User: The target is the Hpt domain-containing protein from Clostridium scindens.

Target sequence: MSVQEFYESIGVNYTDVLRRLGSEKFIEKYLKKMLDDGNYDILRQAVEKGDFPEAFRASHTLKGICLNLGLSTLSESSSMLTEELRDDPDGKKVRELFAKVEDDYKNITEGIRNILL

Starting nanobody, numbered sequentially rather than by an antibody scheme: EVQLVESGGGLVQPGGSLRLSCAASGFTSSLTYMAWFRQAPGKEREFVAESLYGFGPDYGASVVGRFTMSRDDSKNTVYLQMNSLRAEDTAVYYCAANGRGRRPGNFDYWGQGTLVTVSS

Predicted starting complex, target first:
Amino acid sequence: MSVQEFYESIGVNYTDVLRRLGSEKFIEKYLKKMLDDGNYDILRQAVEKGDFPEAFRASHTLKGICLNLGLSTLSESSSMLTEELRDDPDGKKVRELFAKVEDDYKNITEGIRNILL
Amino acid sequence: EVQLVESGGGLVQPGGSLRLSCAASGFTSSLTYMAWFRQAPGKEREFVAESLYGFGPDYGASVVGRFTMSRDDSKNTVYLQMNSLRAEDTAVYYCAANGRGRRPGNFDYWGQGTLVTVSS
Repeated sequence: MSVQEFYESIGVNYTDVLRRLGSEKFIEKYLKKMLDDGNYDILRQAVEKGDFPEAFRASHTLKGICLNLGLSTLSESSSMLTEELRDDPDGKKVRELFAKVEDDYKNITEGIRNILL
Repeated sequence: EVQLVESGGGLVQPGGSLRLSCAASGFTSSLTYMAWFRQAPGKEREFVAESLYGFGPDYGASVVGRFTMSRDDSKNTVYLQMNSLRAEDTAVYYCAANGRGRRPGNFDYWGQGTLVTVSS
């Protein structure tokens, strides 16, 4: 699967991503780094433990990564979770929003693996 | 208005250490892609280090293992820790922001630079 086909599969115009990030080689480098990134696992464990300050930090970082890479689905779901975690989080709502982040993360990382194979 | 201000340059002996800072102001969003470059007299700007927000830094071949880039988002500041300095590290060091790759032309914002001299 091409890099362009990956971005189209998540509703993102690849020309816009390429203009912002400069080259396909740069995009592929950081998509590969996304697979080795630990922020998702930190977030998952923090939500599990009810450590909402740690969950906020991990979610905020994940959101920033996704915005930078044009990963719109995961950036949107992580943004909603980040906002719930920011001030006086409701544990039930946090778990509901994290479930969306989890689904988006799995879809994104599977798509990235299909590029890199 | 966006500003980047480097500091921490100076004279240091070979084998010594120096820490550079780059203070950023006027950004309305998080600092995304930051890099350090250096330019010796009469030479082209050379890539030194890069950091995309949320990922660990990467380095140019001439400095890997000796230099460490880091970020402090609470102060809107990036750092370059330079260890085991050599005469060939003598250069003006520049901080760059909002880039789209390692080439100097890919960066929207630049600091004025800070001079590092490695000499006996």

Advisor: All structures and outcomes here are computed predictions, not measurements, and real binding may differ.

User: Does L52N in the binder weaken its hold on the target?

Advisor: Yes, the predicted hold is far weaker than the starting design's. L52, in CDR2, rests against target Y30, and with asparagine there the binder has no reliable placement. A polar amide is probably a poor replacement for a hydrocarbon side chain beside that aromatic ring.

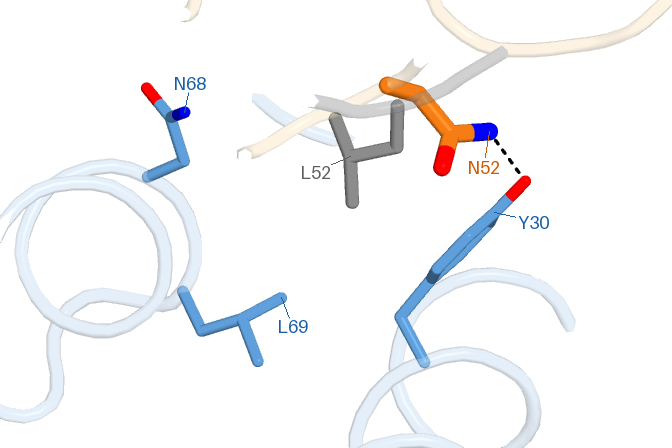
L52N near target Y30, N68 and L69, with the old side chain gray, the new one orange and target residues blue. Each close-up shows one of several predicted models, with close polar atoms joined by dashes; the discussion ignores those that don't recur across predictions.

User: Is the Y53W variant predicted to be the better binder?

Advisor: Yes, it is predicted better and becomes the best design so far. In CDR2, Y53 lies against target G64, while tryptophan also reaches target H60 and T61. Glycine leaves a helix surface open, and the broader ring plausibly covers it more fully, outweighing the loss of binder T32's hydrogen bond to target N68.

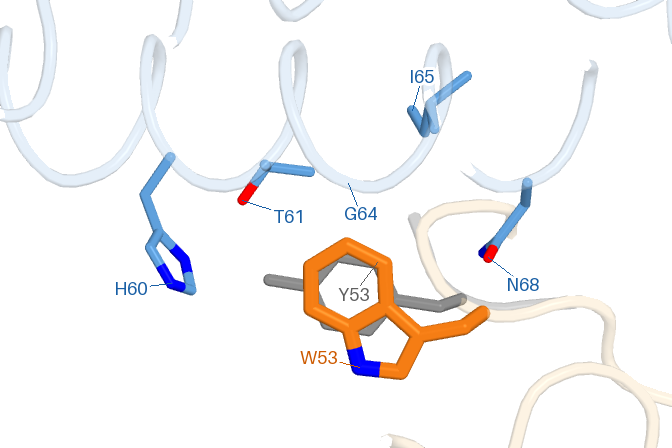
Y53W beside target H60, T61 and G64.

User: I'm considering ordering the variant that adds Y33R, L52S and F55G. Does it bind better or worse than the best design so far?

Advisor: Worse; predicted binding drops sharply. Before the change, Y33 in CDR1 touches target F26, L52 meets target Y30, and F55 in CDR2 nestles among target Y30, K33, I65 and L69. Afterward, no convincing complex emerges. Losing so much nonpolar surface is the likely cause, though no single substitution can be blamed.

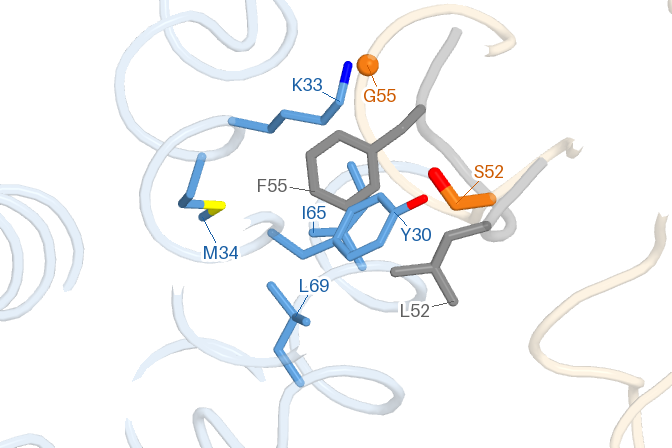
F55G and L52S laid onto the earlier design's pose, near target Y30, K33, I65 and L69.

User: Do Y33F, W53F and R103I together loosen the binder's grip?

Advisor: Yes, the modelled grip is much looser. F33 still meets target F26, but F53 keeps only target T61 and G64, losing H60. Position 103, in CDR3, makes no lasting contact as either residue. Binder L52 gains contact with target N68, and binder R100 a hydrogen bond to target R19's backbone, so the contacts don't fully explain so large a drop.

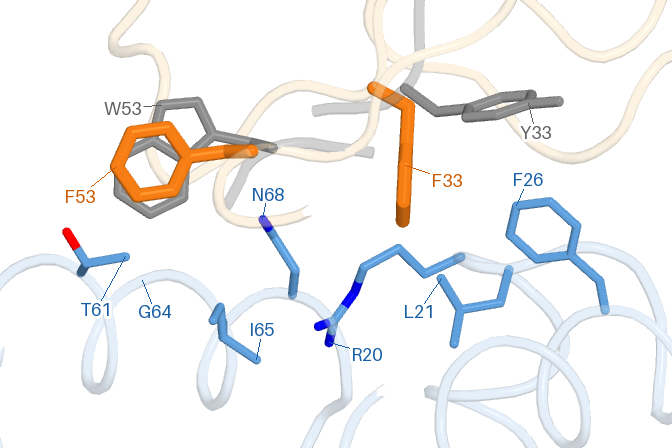
W53F and Y33F with target F26, T61 and G64.

User: Is a variant with E50F, W53T and G101M expected to bind better?

Advisor: No, it is predicted far worse. E50 in CDR2 forms a salt bridge with target K29, W53 covers the helix around target G64, and G101 in CDR3 grazes target F26. The variant cannot be placed with confidence. The lost charge, the lost ring or the added bulk could each be responsible.

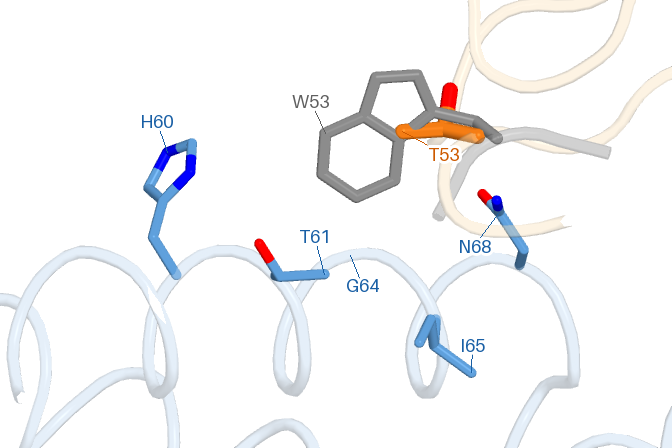
W53T beside target H60, T61 and G64.

User: If I order Y33S alone, should I expect better or worse binding?

Advisor: Worse; computed binding falls steeply. Y33 leans on target F26, and with serine the prediction finds no dependable binding arrangement. Serine keeps a hydroxyl but is presumably too short to replace the contact between the rings.

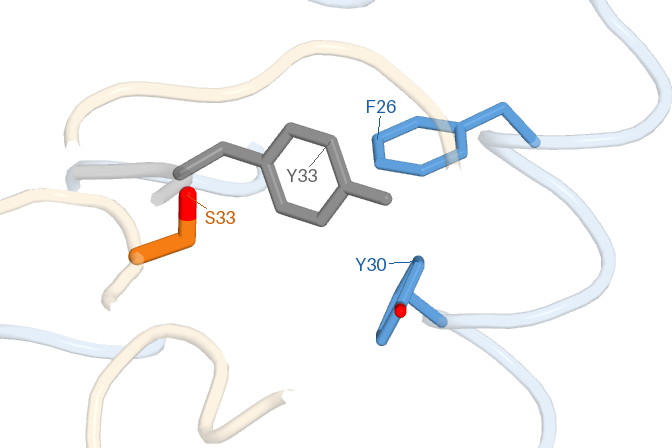
Y33S near target F26 and Y30.

User: Does Y33W reduce how well the binder holds on?

Advisor: Yes, the predicted hold is greatly reduced. Where tyrosine sits against target F26, tryptophan leaves the whole binder's position uncertain. Since serine also fares badly, this site seems to need a particular size and shape, and being aromatic is not enough.

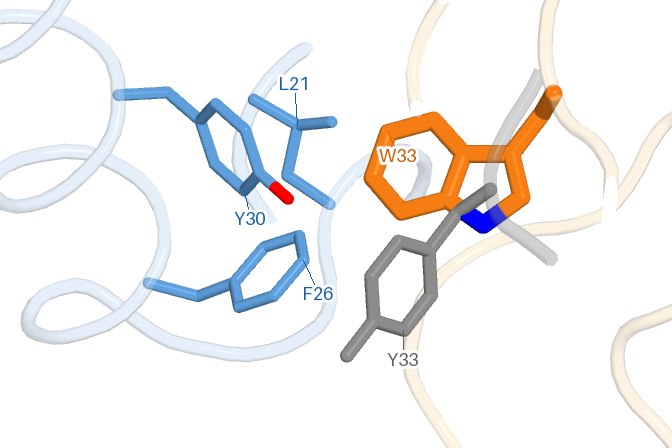
Y33W near target L21, F26 and Y30.

User: Is the combination of Y33L, W53S and G101L predicted to be better?

Advisor: No, it is predicted much worse. It removes the rings that meet target F26 and target H60, T61 and G64, and enlarges a glycine lying close to F26. No trustworthy complex results. Lost aromatic contact and crowding are both plausible, but their effects can't be separated here.

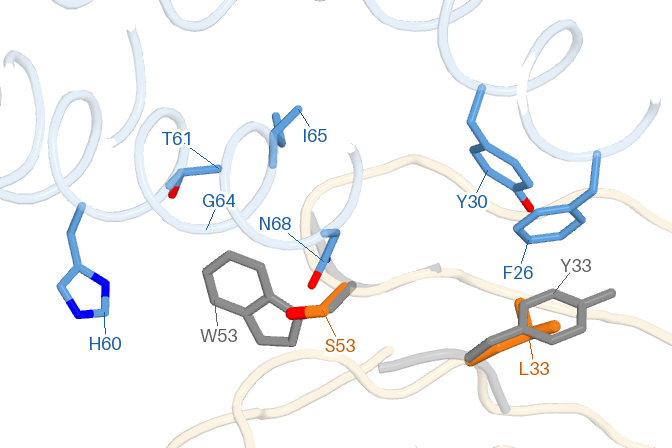
W53S and Y33L with target F26, H60, T61 and G64.

User: I'm weighing an order for G54F. Does it bind better or worse than the best design so far?

Advisor: Worse; expected binding drops a long way. G54, in CDR2, only brushes target D37, N39, T61 and I65, and with phenylalanine no clear binding position is found. There may be no room for a ring, or the loop may need glycine's backbone freedom.

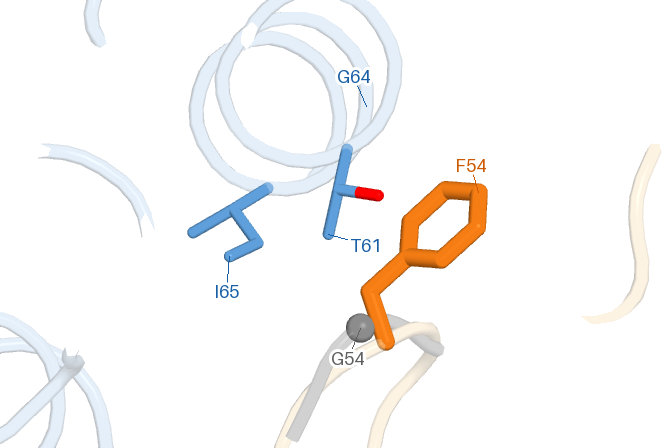
G54F beside target T61, G64 and I65.

User: Do W53F, G54A and G56S weaken the hold?

Advisor: Yes, the computed hold is far weaker. F53 trades target H60 and T61 for I65 and N68, keeping G64, while A54 only skims the target. S56 makes a backbone hydrogen bond to target K33, which G56 hardly reaches. Binder F55 gains target M34, but binder T32 loses target N68. Giving up tryptophan may be the main cost, though it isn't isolated.

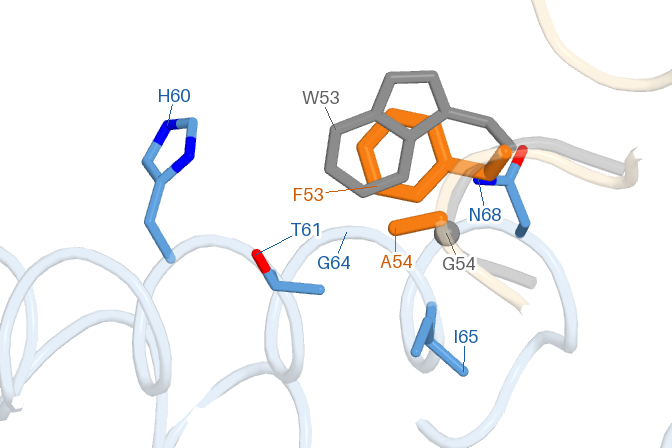
W53F and G54A with target H60, T61, G64, I65 and N68.

User: Is the L52F variant predicted to be the better binder?

Advisor: Yes, it is predicted far better, and L52F joins Y53W in the best design so far. Leucine touches only target Y30, whereas phenylalanine reaches target F26, Y30, N68 and L69. The ring probably fills a largely hydrophobic hollow that leucine leaves partly empty. Binder F55 also gains target M34 and D37. The improvement comes despite binder D58 losing its salt bridge to target K29 and binder R100 leaving target L21.

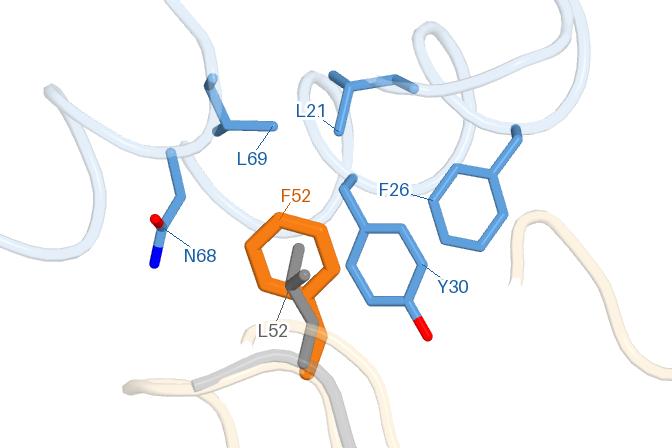
L52F among target F26, Y30, N68 and L69.

User: Suppose I order F52D, D58E and R100L on that design. Is binding better or worse?

Advisor: Worse; modelled binding falls heavily. The variant replaces the ring beside target F26 and Y30, lengthens the CDR2 acid paired with target K33, and alters the CDR3 residue touching target G22. It has no credible docked arrangement. A charge in the hydrophobic hollow is a likely problem, but the other substitutions may contribute.

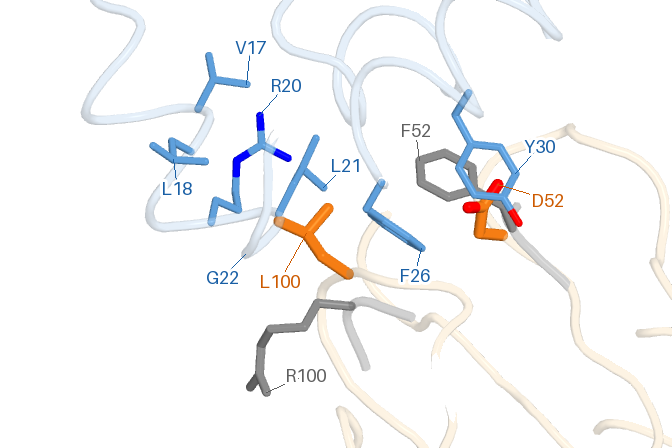
F52D and R100L laid onto the earlier design's pose, near target L21, G22, F26 and Y30.

User: Does P104G reduce the binder's hold?

Advisor: Yes, the predicted hold is reduced. Neither proline nor glycine at this CDR3 position touches the target consistently. Binder D58 regains its salt bridge to target K29, and binder R102 no longer sits near that like charge. Both look favorable, so the contacts don't explain the result; a floppier loop is one possibility.

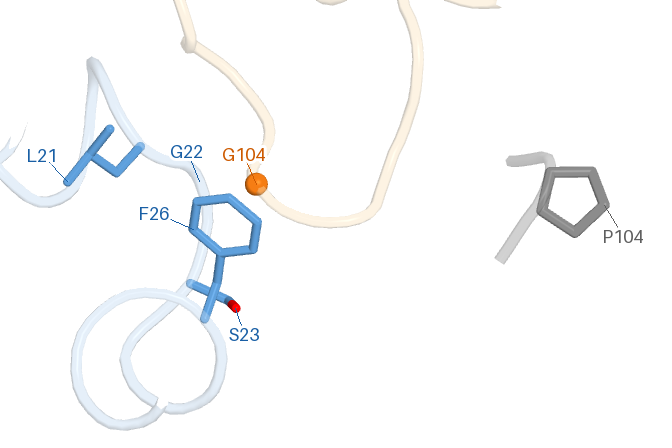
P104G with the old binder laid onto the new pose, near target L21, G22, S23 and F26.

User: Is a variant carrying G101K, R103I and P104G predicted to be better?

Advisor: Yes, it is predicted better, and all three substitutions enter the best design so far. Positions 103 and 104, previously without stable contacts, now both form backbone hydrogen bonds with the backbone of target R20. I103 also tucks against target L21, F26 and N68, while position 101 shifts from grazing target F26 to grazing R20. Binder D58 regains target K29, binder F55 loses target M34 and D37, and binder R100 loses target G22.

CDR3 appears to settle differently. P104G alone is worse, and I103 finds no partner in the earlier variant that keeps proline, so the substitutions probably cooperate, perhaps with glycine letting isoleucine reach the nonpolar patch.

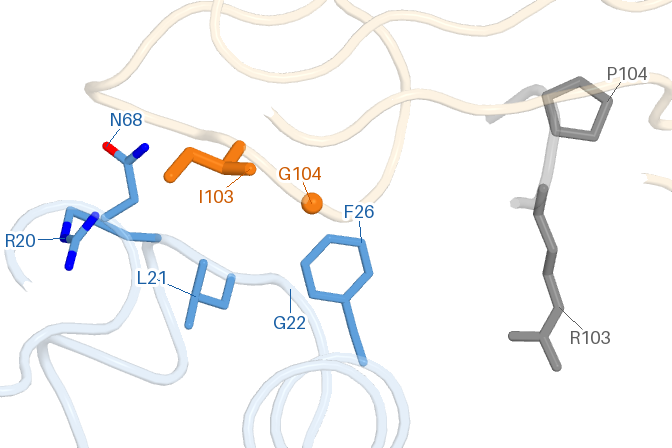
R103I and P104G with the old binder laid onto the new pose, near target R20, L21, F26 and N68.

User: I'm deciding whether to order Y33W on this new background. Does it bind better or worse?

Advisor: Worse; predicted binding again drops sharply. This time the complex can be placed, and W33 meets target Y30 instead of F26, while binder F55 picks up target M34. The larger ring apparently cannot sit where tyrosine does.

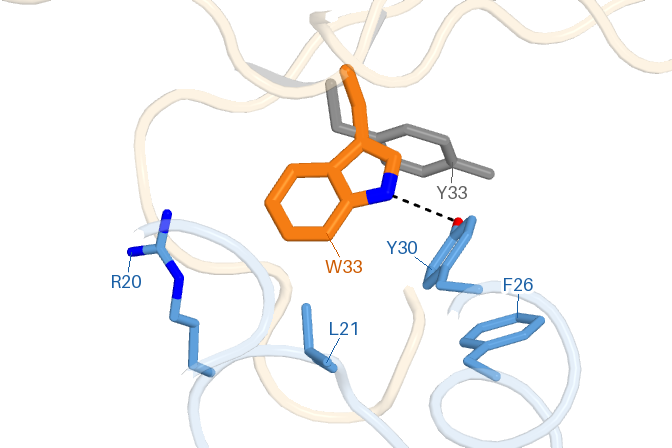
Y33W with target R20, L21, F26 and Y30.

User: Does F52S loosen the grip on the target?

Advisor: Yes, the expected grip is far looser. F52 spans target F26, Y30, N68 and L69, and with serine the binder finds no well-defined seat. This fits the trend at position 52: small polar residues fare poorly, leucine does better, and phenylalanine presumably fills the space most completely.

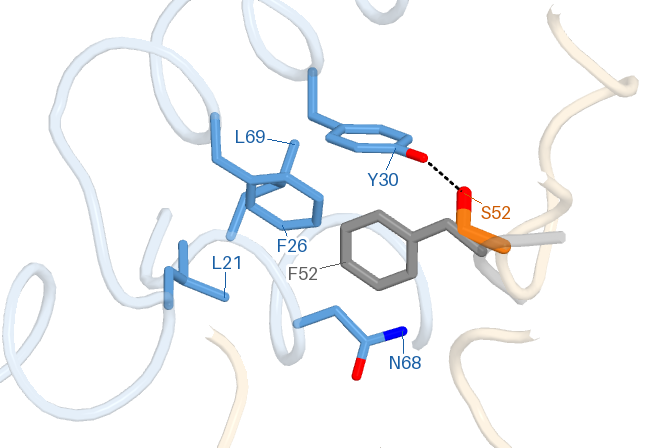
F52S among target F26, Y30, N68 and L69.

User: Is I103K predicted to improve on the best design so far?

Advisor: No, it is predicted far worse. Lysine keeps neither isoleucine's contacts with target L21, F26 and N68 nor its backbone bond to target R20, and binder G104 loses its bond too. Binder R102 instead hydrogen-bonds to the backbones of target R20 and L21, without making up the loss. A hydrophobic side chain at 103 seems to anchor the loop in a way a charged one cannot.

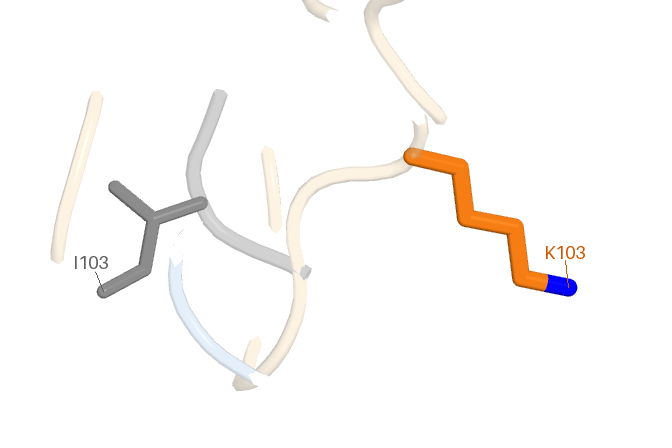
I103K with the old binder laid onto the new pose and no target residue close enough to be drawn.

User: Which design is best overall?

Advisor: The one carrying L52F, Y53W, G101K, R103I and P104G. It is predicted to bind far better than the start, with a confidently modelled interface.

Final sequence: EVQLVESGGGLVQPGGSLRLSCAASGFTSSLTYMAWFRQAPGKEREFVAESFWGFGPDYGASVVGRFTMSRDDSKNTVYLQMNSLRAEDTAVYYCAANGRKRIGGNFDYWGQGTLVTVSS

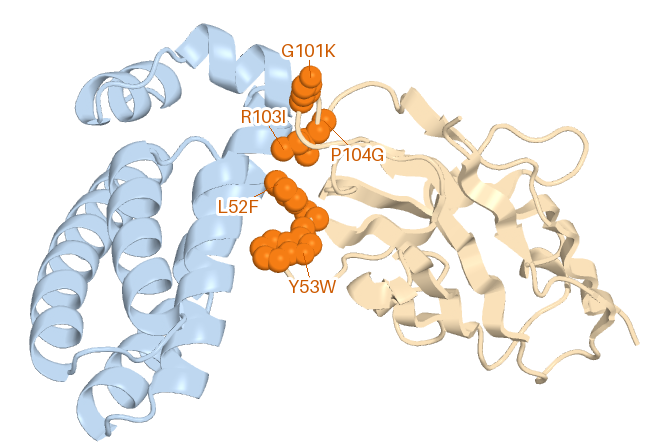
The whole final complex, with the target pale blue, the binder pale orange and side chains that differ from the start as orange spheres.

User: What does this target want from a binder?

Advisor: The predictions favor well-fitted aromatic rings against its helices. In CDR2, that means phenylalanine at 52 for target F26, Y30, N68 and L69, and tryptophan at 53 over target H60, T61 and G64. In CDR1, tyrosine at 33 suits target F26. Binder F55 adds contact with target Y30, K33, I65 and L69, while binder E50 and D58 pair with target K29, and D58 also with K33, though none of these three binder positions is changed alone.

In CDR3, the predictions favor hydrophobic I103 beside G104, with both backbones bonded to target R20. K101 accompanies them, but its own contribution is unknown.

They disfavor small polar residues at binder position 52, serine or tryptophan at 33, a bulky ring in place of G54, lysine at 103, and P104G without its companion substitutions.